# Minibinder design against carbon monoxide dehydrogenase subunit G

A tryptophan on one of the target's strands marks this site, amid a hydrophobic surface bordered by helices and a few basic side chains. The target is bacterial carbon monoxide dehydrogenase subunit G, and the binder is a helical protein of 68 residues. All structures and effects here come from computation, not experiment.

Target: MTIDGEYTFRAPRETVWELLQDPDVLVKALPGAKKLEGIGEDRFVGVMRVGVGPVTAAEWSVNVQLKDLLPPESYAMHMEGKSPLGFTRGTGTVTLVAEDENSTRMHYQGDVQLGGKIAGVGQRLLDQVAKLLARQGLEALNREVEARLAR

Starting binder: SSLKEALRAYMAELKKMFGPDDAEELLRLIKEEAKESDIDIEEIMEIVPPIYFFFNLFFLRVGVKSSQ

A model of the two together, with the target as the first chain:
């Protein structure tokens, strides 16, 4: 499945770039993470357990690698997840364009592949889930940008 | 029964995460998928949280120190 879109932050590009690296933002974005460790300059591994309500959380092993970093403009990413339910593999890019000194436009594009039993889920559900989650993550990030600028 | 209670609790959490309109749309799509596929609705419900995690990682550049 694919996702792409744009989002505009009312902040300088360097501020947005720095927030994308902030561990506090990561903690807010990954509430189910049990253990996440860096194992190099551009890679982390971990185990996460994520669920919604009474639905049993599955444990997922996760591997994330950042690529092609060009601060404060862009990066690429490759990520993998594995569990008894199947596996996920994703790639994508994020690009920040300064529109002016206090406005930054983000372009993002990604492709996520599913395997195992979960690969039977229809593309329409996966596309809608990805769209909703991208919007929620970007809105949470924008709120943090606004909060920090108001200090 | 138990499934009905699980769906109610699942919807309550989706509403906290996404607000009522998006949560209702998401649950509607989950139910449609369960009707149209051979995958059990509870299995579909387990797939959504991992997708959320992977997409949030996509937007966050994890600052990882060089090997020490």
């Amino acid at each position: 499945m694919t996702i792409d879109g744009e989002y505009t932050f009312r902040a300088p590009r360097e501020t947005v770039w720095e927030l994308l690296q902030d561990p506090d933002v990561l903690v807010k974005a990954l509430p189910g993470a049990k253990k996440l460790e860096g194992i190099g300059e551009d890679r982390f591994v971990g185990v996460m357990r994520v669920g919604v309500g009474p639905v049993t959380a599955a444990e997922w092993s996760v591997n994330v690698q950042l690529k092609d970093l060009l601060p404060p403009e862009s990066y690429a990413m490759h990520m993998e997840g594995k569990s008894p339910l199947g596996f996920t593999r994703g790639t994508g890019t994020v690009t920040l364009v300064a529109e002016d000194e206090n406005s930054t436009r983000m372009h993002y594009q990604g492709d996520v592949q599913l395997g195992g039993k979960i690969a039977g889920v229809g593309q329409r559900l996966l596309d809608q889930v990805a769209k909703l989650l991208a919007r929620q993550g970007l809105e949470a990030l924008n709120r943090e940008v606004e909060a920090r600028l108001a200090r | 029964s138990s499934l009905k209670e699980a769906l109610r609790a699942y919807m309550a959490e989706l509403k906290k995460m996404f607000g009522p309109d998006d949560a209702e749309e998401l649950l509607r799509l989950i139910k449609e998928e369960a009707k149209e596929s051979d995958i059990d609705i509870e299995e579909i419900m387990e797939i959504v949280p991992p997708i959320y995690f992977f997409f949030n990682l996509f937007f966050l550049r994890v600052g990882v120190k060089s090997s020490q």

Edits always refer to the binder, and each mutant is built on and compared with the incumbent, the best design so far.

## The rim and the strand surface

Binding-wise, the Asp22Glu/Lys65Asp mutant is predicted to be unchanged. Glu22 still touches target Leu132 and adds a salt bridge to target Arg135, without evident benefit. Position 65 makes no lasting contact either way.

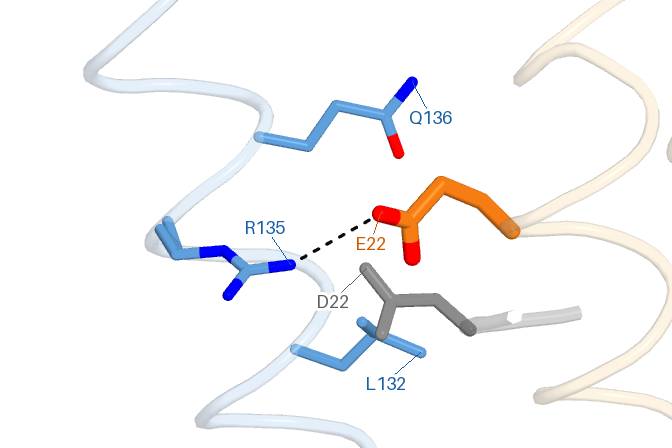
Asp22Glu by target Leu132, Arg135 and Gln136, with the old side chain gray, the new one orange and target residues blue. Throughout, dashed lines are the polar contacts of just the one model drawn; the discussion ignores those that don't recur across predictions.

Phe58Ala/Phe59Ile is probably neutral for predicted binding. Ala58 only grazes target Met77 and Met79, where the ring lay. Ile59 keeps target Tyr108, reaches Ile3 and takes over the backbone hydrogen bond to Tyr75, which may compensate.

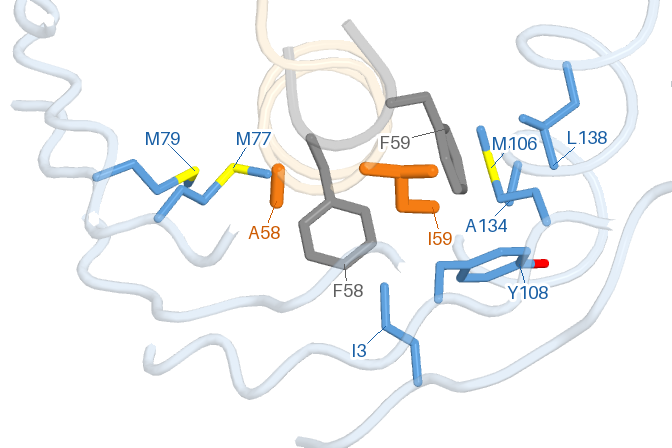
Phe58Ala/Phe59Ile with target Ile3, Met77, Met79 and Tyr108.

For Glu25Asp/Glu43Phe, the computed verdict is neutral. Position 25 hardly engages the target before or after. Phe43 rests against target Leu85 and Lys117, but binder Ile39 leaves target Gly120 and Val121, so packing may merely be redistributed.

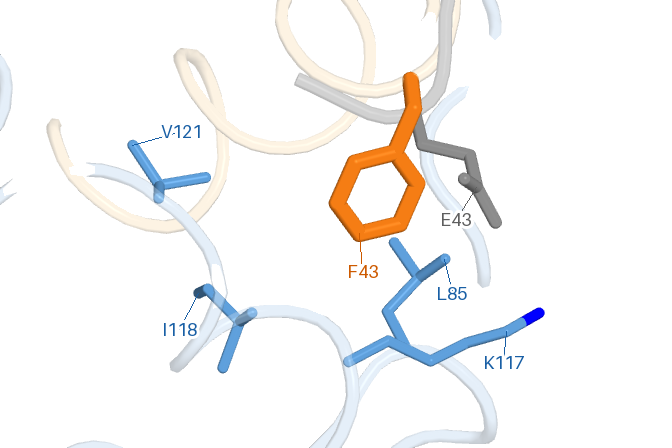
Glu43Phe near target Leu85, Lys117, Ile118 and Val121.

Against the incumbent, Ala9Leu/Arg61Lys roughly ties on predicted affinity. Leu9 meets target Pro54 as alanine does. Lys61 keeps the backbone hydrogen bond to target Leu20, trades Trp17 for Leu69 and drops the bond to Gln21, a conservative exchange.

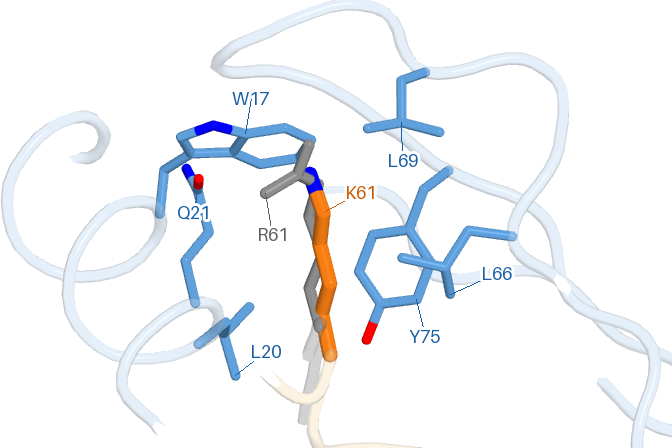
Arg61Lys among target Trp17, Leu20, Gln21, Leu69 and Tyr75.

Predicted binding after Ile39Leu/Phe58Leu is far stronger, and this mutant becomes the incumbent. Leu39 moves from target Gly120 and Val121 to Lys117. Leu58 keeps target Met79 and Thr91 and adds Gly90 and Val112, perhaps fitting the strands better than a rigid ring. Neither edit can be credited alone.

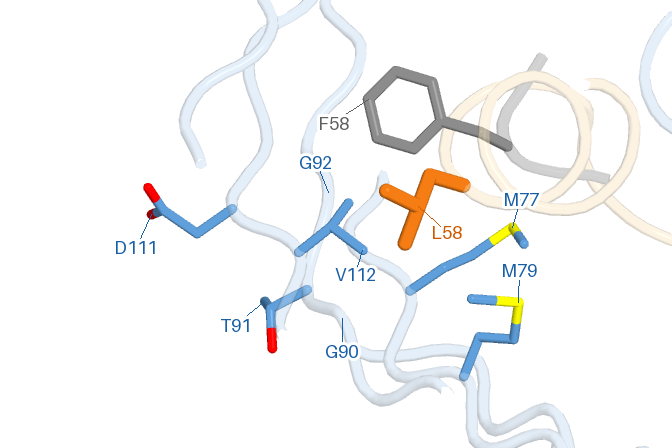
Phe58Leu over target Met79, Gly90, Thr91 and Val112.

## The Arg135 helix and the binder's tail

The Asp22Asn/Gly63Asp mutant is predicted to be badly impaired. In this incumbent, Asp22 forms a salt bridge with target Arg135, which neutral Asn22 loses. Asp63 gives up glycine's backbone hydrogen bond to target Gln21. Either loss could matter.

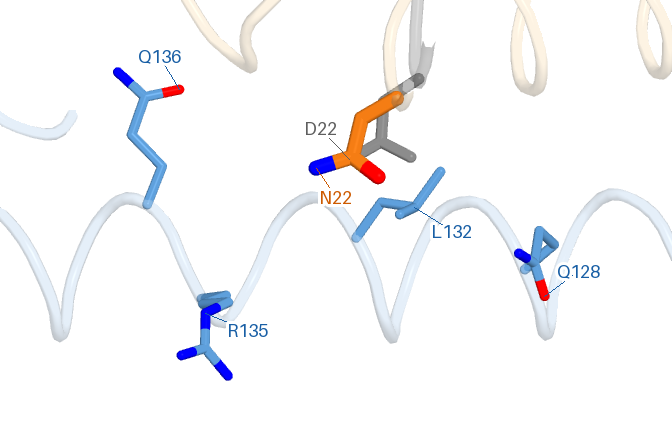
Asp22Asn beside target Leu132 and Arg135.

Leu14Phe/Leu58Ala is probably a much worse binder, by prediction. Phe14 improves contact with target Val52, but Ala58 withdraws from target Gly90, Thr91 and Val112. A cavity is plausible, although alanine was tolerated here alongside Ile59 in the starting design, so its cost may depend on context.

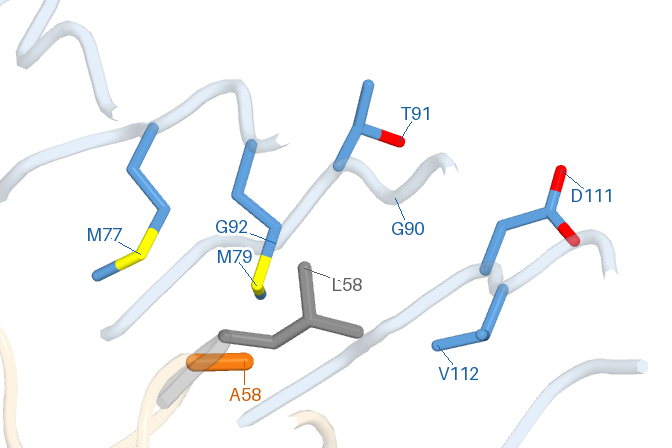
Leu58Ala over target Met79, Gly90, Thr91 and Val112.

The computed verdict on Phe59Leu/Val62Met is a large loss. Leu59 keeps target Tyr108 but gives up the ring's reach to Ile3, Val94 and Leu133. Met62 shifts from target Phe44 to Leu26 and Leu36. Underfilling at 59 is possible, but the earlier tie with isoleucine argues against a strict need for a ring.

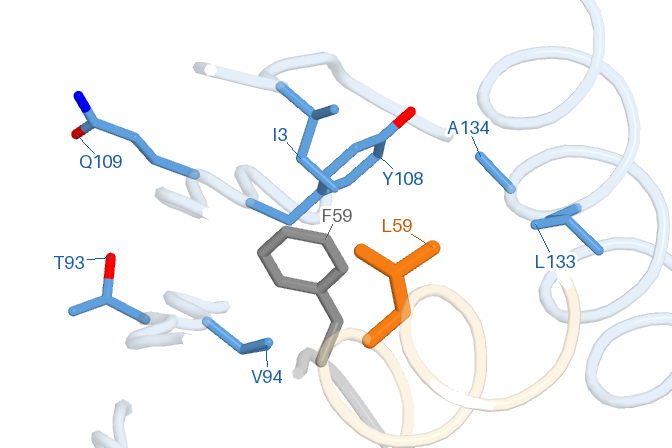
Phe59Leu among target Ile3, Val94, Tyr108 and Ala134.

Against the incumbent, Tyr52Thr/Arg61Trp loses on predicted affinity. Thr52 is too short to retain tyrosine's packing on target Val129 and Leu132 or its hydrogen bond to the Gly137 backbone. Trp61 abandons hydrogen bonds to target Gln21 and Tyr75 for a greasy patch around Leu36 and Phe44, apparently without making up the deficit.

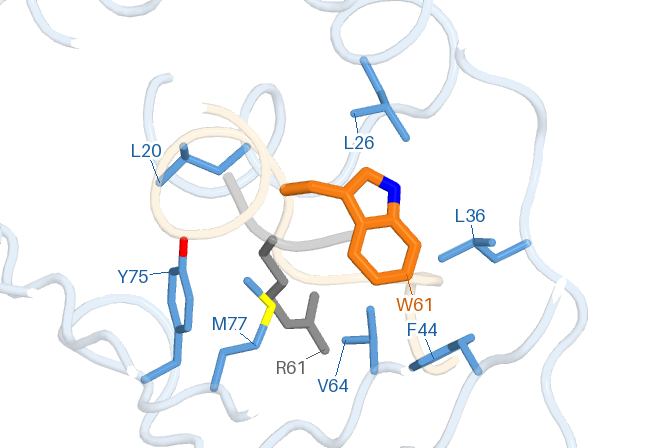
Arg61Trp with target Leu26, Leu36, Phe44 and Tyr75.

Predicted binding after Leu29Arg/Tyr52Phe is weaker. Phe52 keeps its packing but lacks the hydroxyl to bond with target Gly137. Arg29 brings positive charge close to target Arg124, whose salt bridges with binder Glu32 and Glu36 disappear. Repulsion and the missing bond may both contribute.

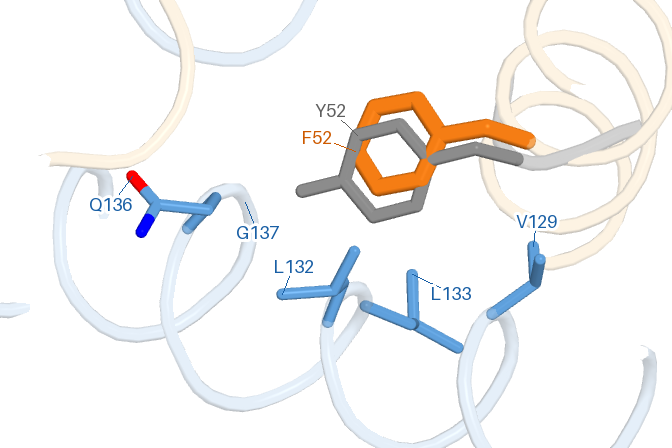
Tyr52Phe near target Val129, Leu132 and Gly137.

The Asp22Trp/Val62Ile mutant is modelled as severely impaired. Trp22 touches target Leu132 but forfeits the Arg135 salt bridge, as asparagine did. Ile62 keeps target Phe44 and extends to Leu26 and Leu36. Both positions have now featured in repeated large losses, always with another edit, so blame remains uncertain.

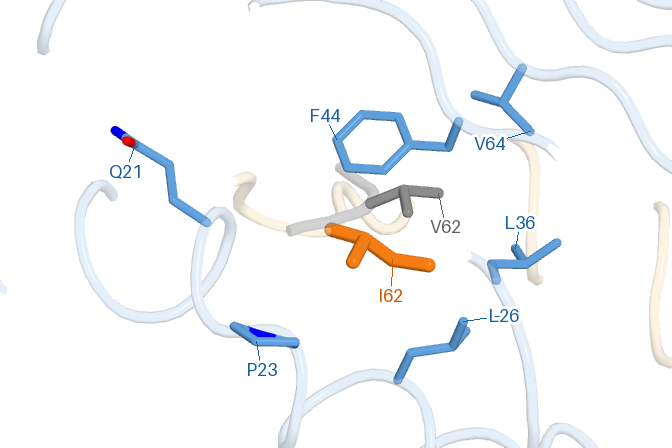
Val62Ile by target Leu26, Leu36 and Phe44.

## The groove around Trp60

Pro50Met/Phe53Leu is probably a better binder, by prediction, and takes over as incumbent. Met50 keeps target Trp60 and reaches Ile118. Leu53 keeps target Met48 and trades Leu30 and Val50 for Trp60 and Met79. The binder shifts, suggesting that flexible aliphatic side chains, with no proline at 50, let this helix settle differently.

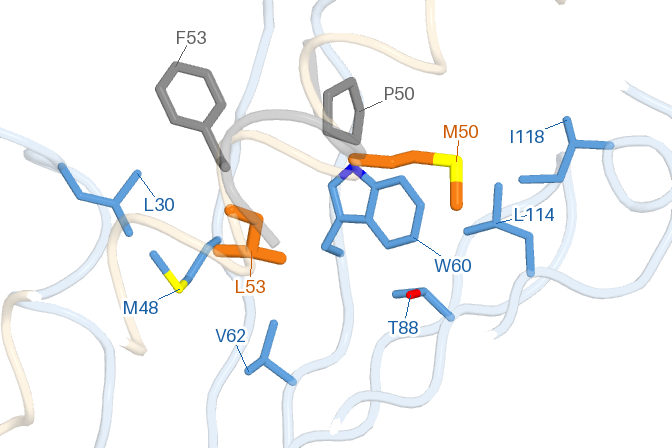
Pro50Met/Phe53Leu around target Met48, Trp60 and Ile118.

For Glu46His, the computed verdict is a gain, and the edit is kept. Glutamate contacts only target Leu85, while histidine also meets Thr56 and hydrogen-bonds to the Val55 backbone. This lone edit earns the credit, plausibly because its ring can both pack and donate a hydrogen bond.

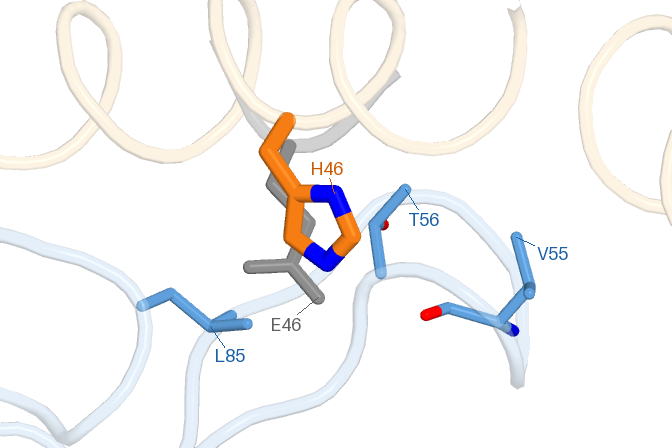
Glu46His with target Val55, Thr56 and Leu85.

Against the incumbent, Leu57Trp/Leu60Pro wins on predicted affinity and is carried forward. Trp57 keeps target Leu30 and Val64, leaves Met79 and spreads to Leu36, Phe44, Met48 and Met77, suggesting a roomy hydrophobic pocket. Pro60 retains target Leu26 but loses Ala29. Their contributions are not separated.

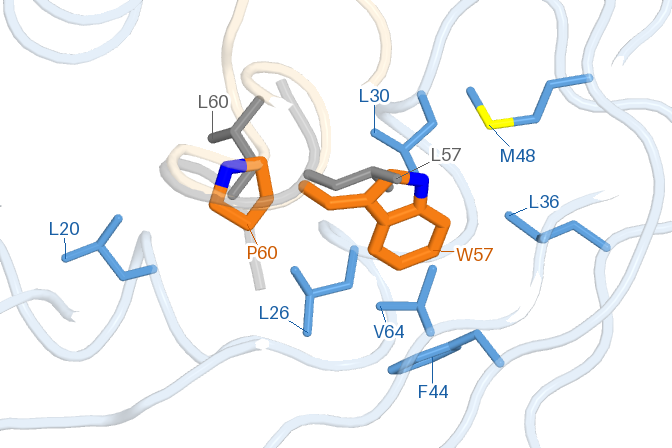
Leu57Trp/Leu60Pro among target Leu26, Leu30, Leu36, Phe44 and Met48.

Predicted binding after Trp57Phe/Pro60Gly is about the same. Phe57 exchanges target Leu30, Leu36 and Phe44 for Val62 and Met79, while Gly60 scarcely reaches target Leu26. Binder Arg61 regains hydrogen bonds to target Leu20 and Gln21, possibly offsetting the lost packing.

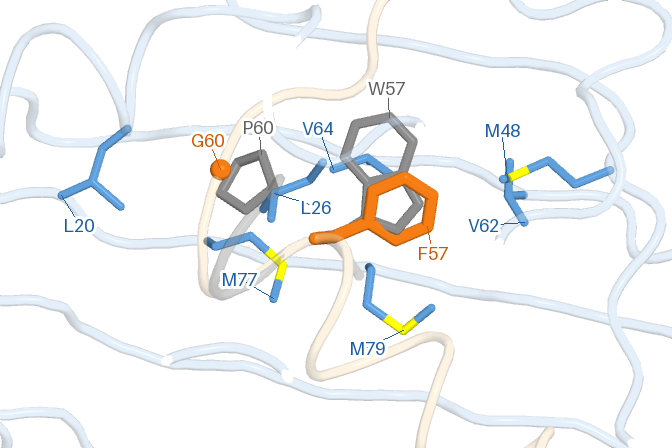
Trp57Phe/Pro60Gly with target Leu26, Met48, Val62 and Met79.

## The strand floor and the Val121 loop

Binding-wise, Glu43Met/Phe54Tyr is predicted to be unchanged. Met43 swaps a salt bridge with target Lys117 for packing on Ile118. Tyr54 preserves the ring's contacts, adds target Ile3 and hydrogen-bonds to the Thr91 backbone. That bond may only repay the cost of burying a hydroxyl.

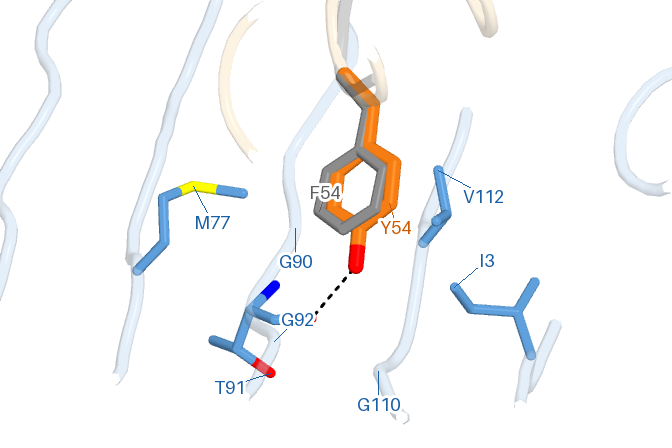
Phe54Tyr over target Ile3, Met77, Thr91 and Val112.

Met17Tyr/Glu33Phe is probably a far worse binder, by prediction. Position 17 remains marginal to the interface. Phe33 still lies against target Val121 and Leu125 but cannot make glutamate's hydrogen bond to the Gly122 backbone. That loss is the likelier cause, though it is not isolated.

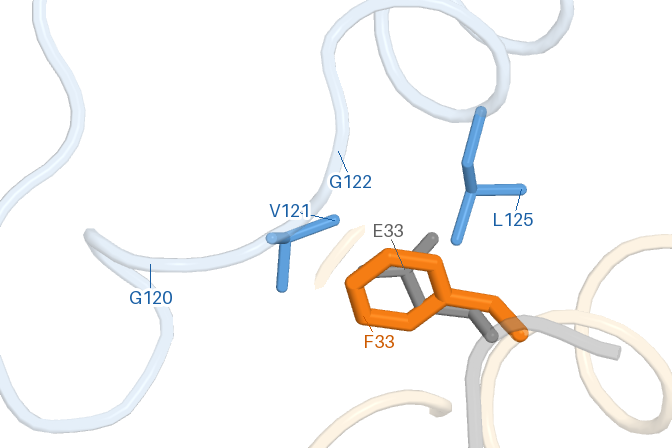
Glu33Phe beside target Val121, Gly122 and Leu125.

## What the target wants

The best design carries Ile39Leu/Glu46His/Pro50Met/Phe53Leu/Leu57Trp/Phe58Leu/Leu60Pro. It is predicted to bind far better than the start, with a confidently modelled interface.

Final binder: SSLKEALRAYMAELKKMFGPDDAEELLRLIKEEAKESDLDIEEIMHIVPMIYLFFNWLFPRVGVKSSQ

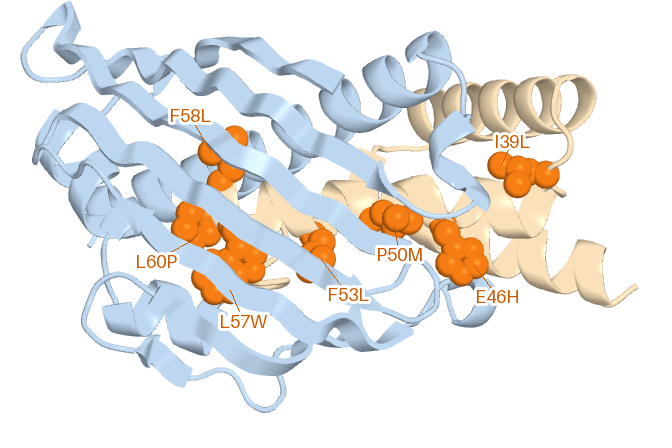
The final complex, with the target pale blue, the binder pale orange and side chains that differ from the start as orange spheres.

The predictions favor a hydrophobic third helix lying in the target's groove. On the binder, that means Met50 and Leu53 against target Trp60, phenylalanine or tyrosine at 54 over the strands, an aromatic at 57 near target Met48 and Val64, and Leu58 followed by Phe59. Several of these preferences rest on paired edits.

At the rim, they favor binder His46 beside target Thr56, Leu39 by target Lys117, an acid at 22 facing target Arg135, and Glu33 bonded to the target's Gly122 backbone. Tyr52 is worth retaining, while position 43 tolerates varied side chains.

With the same caution about pairing, the predictions argue against positive charge near target Arg124, removing the binder's acids at 22 or 33, shrinking Leu58 or Phe59 in the improved design, and enlarging binder Val62 or Gly63. Extra contact alone does not reliably improve predicted binding.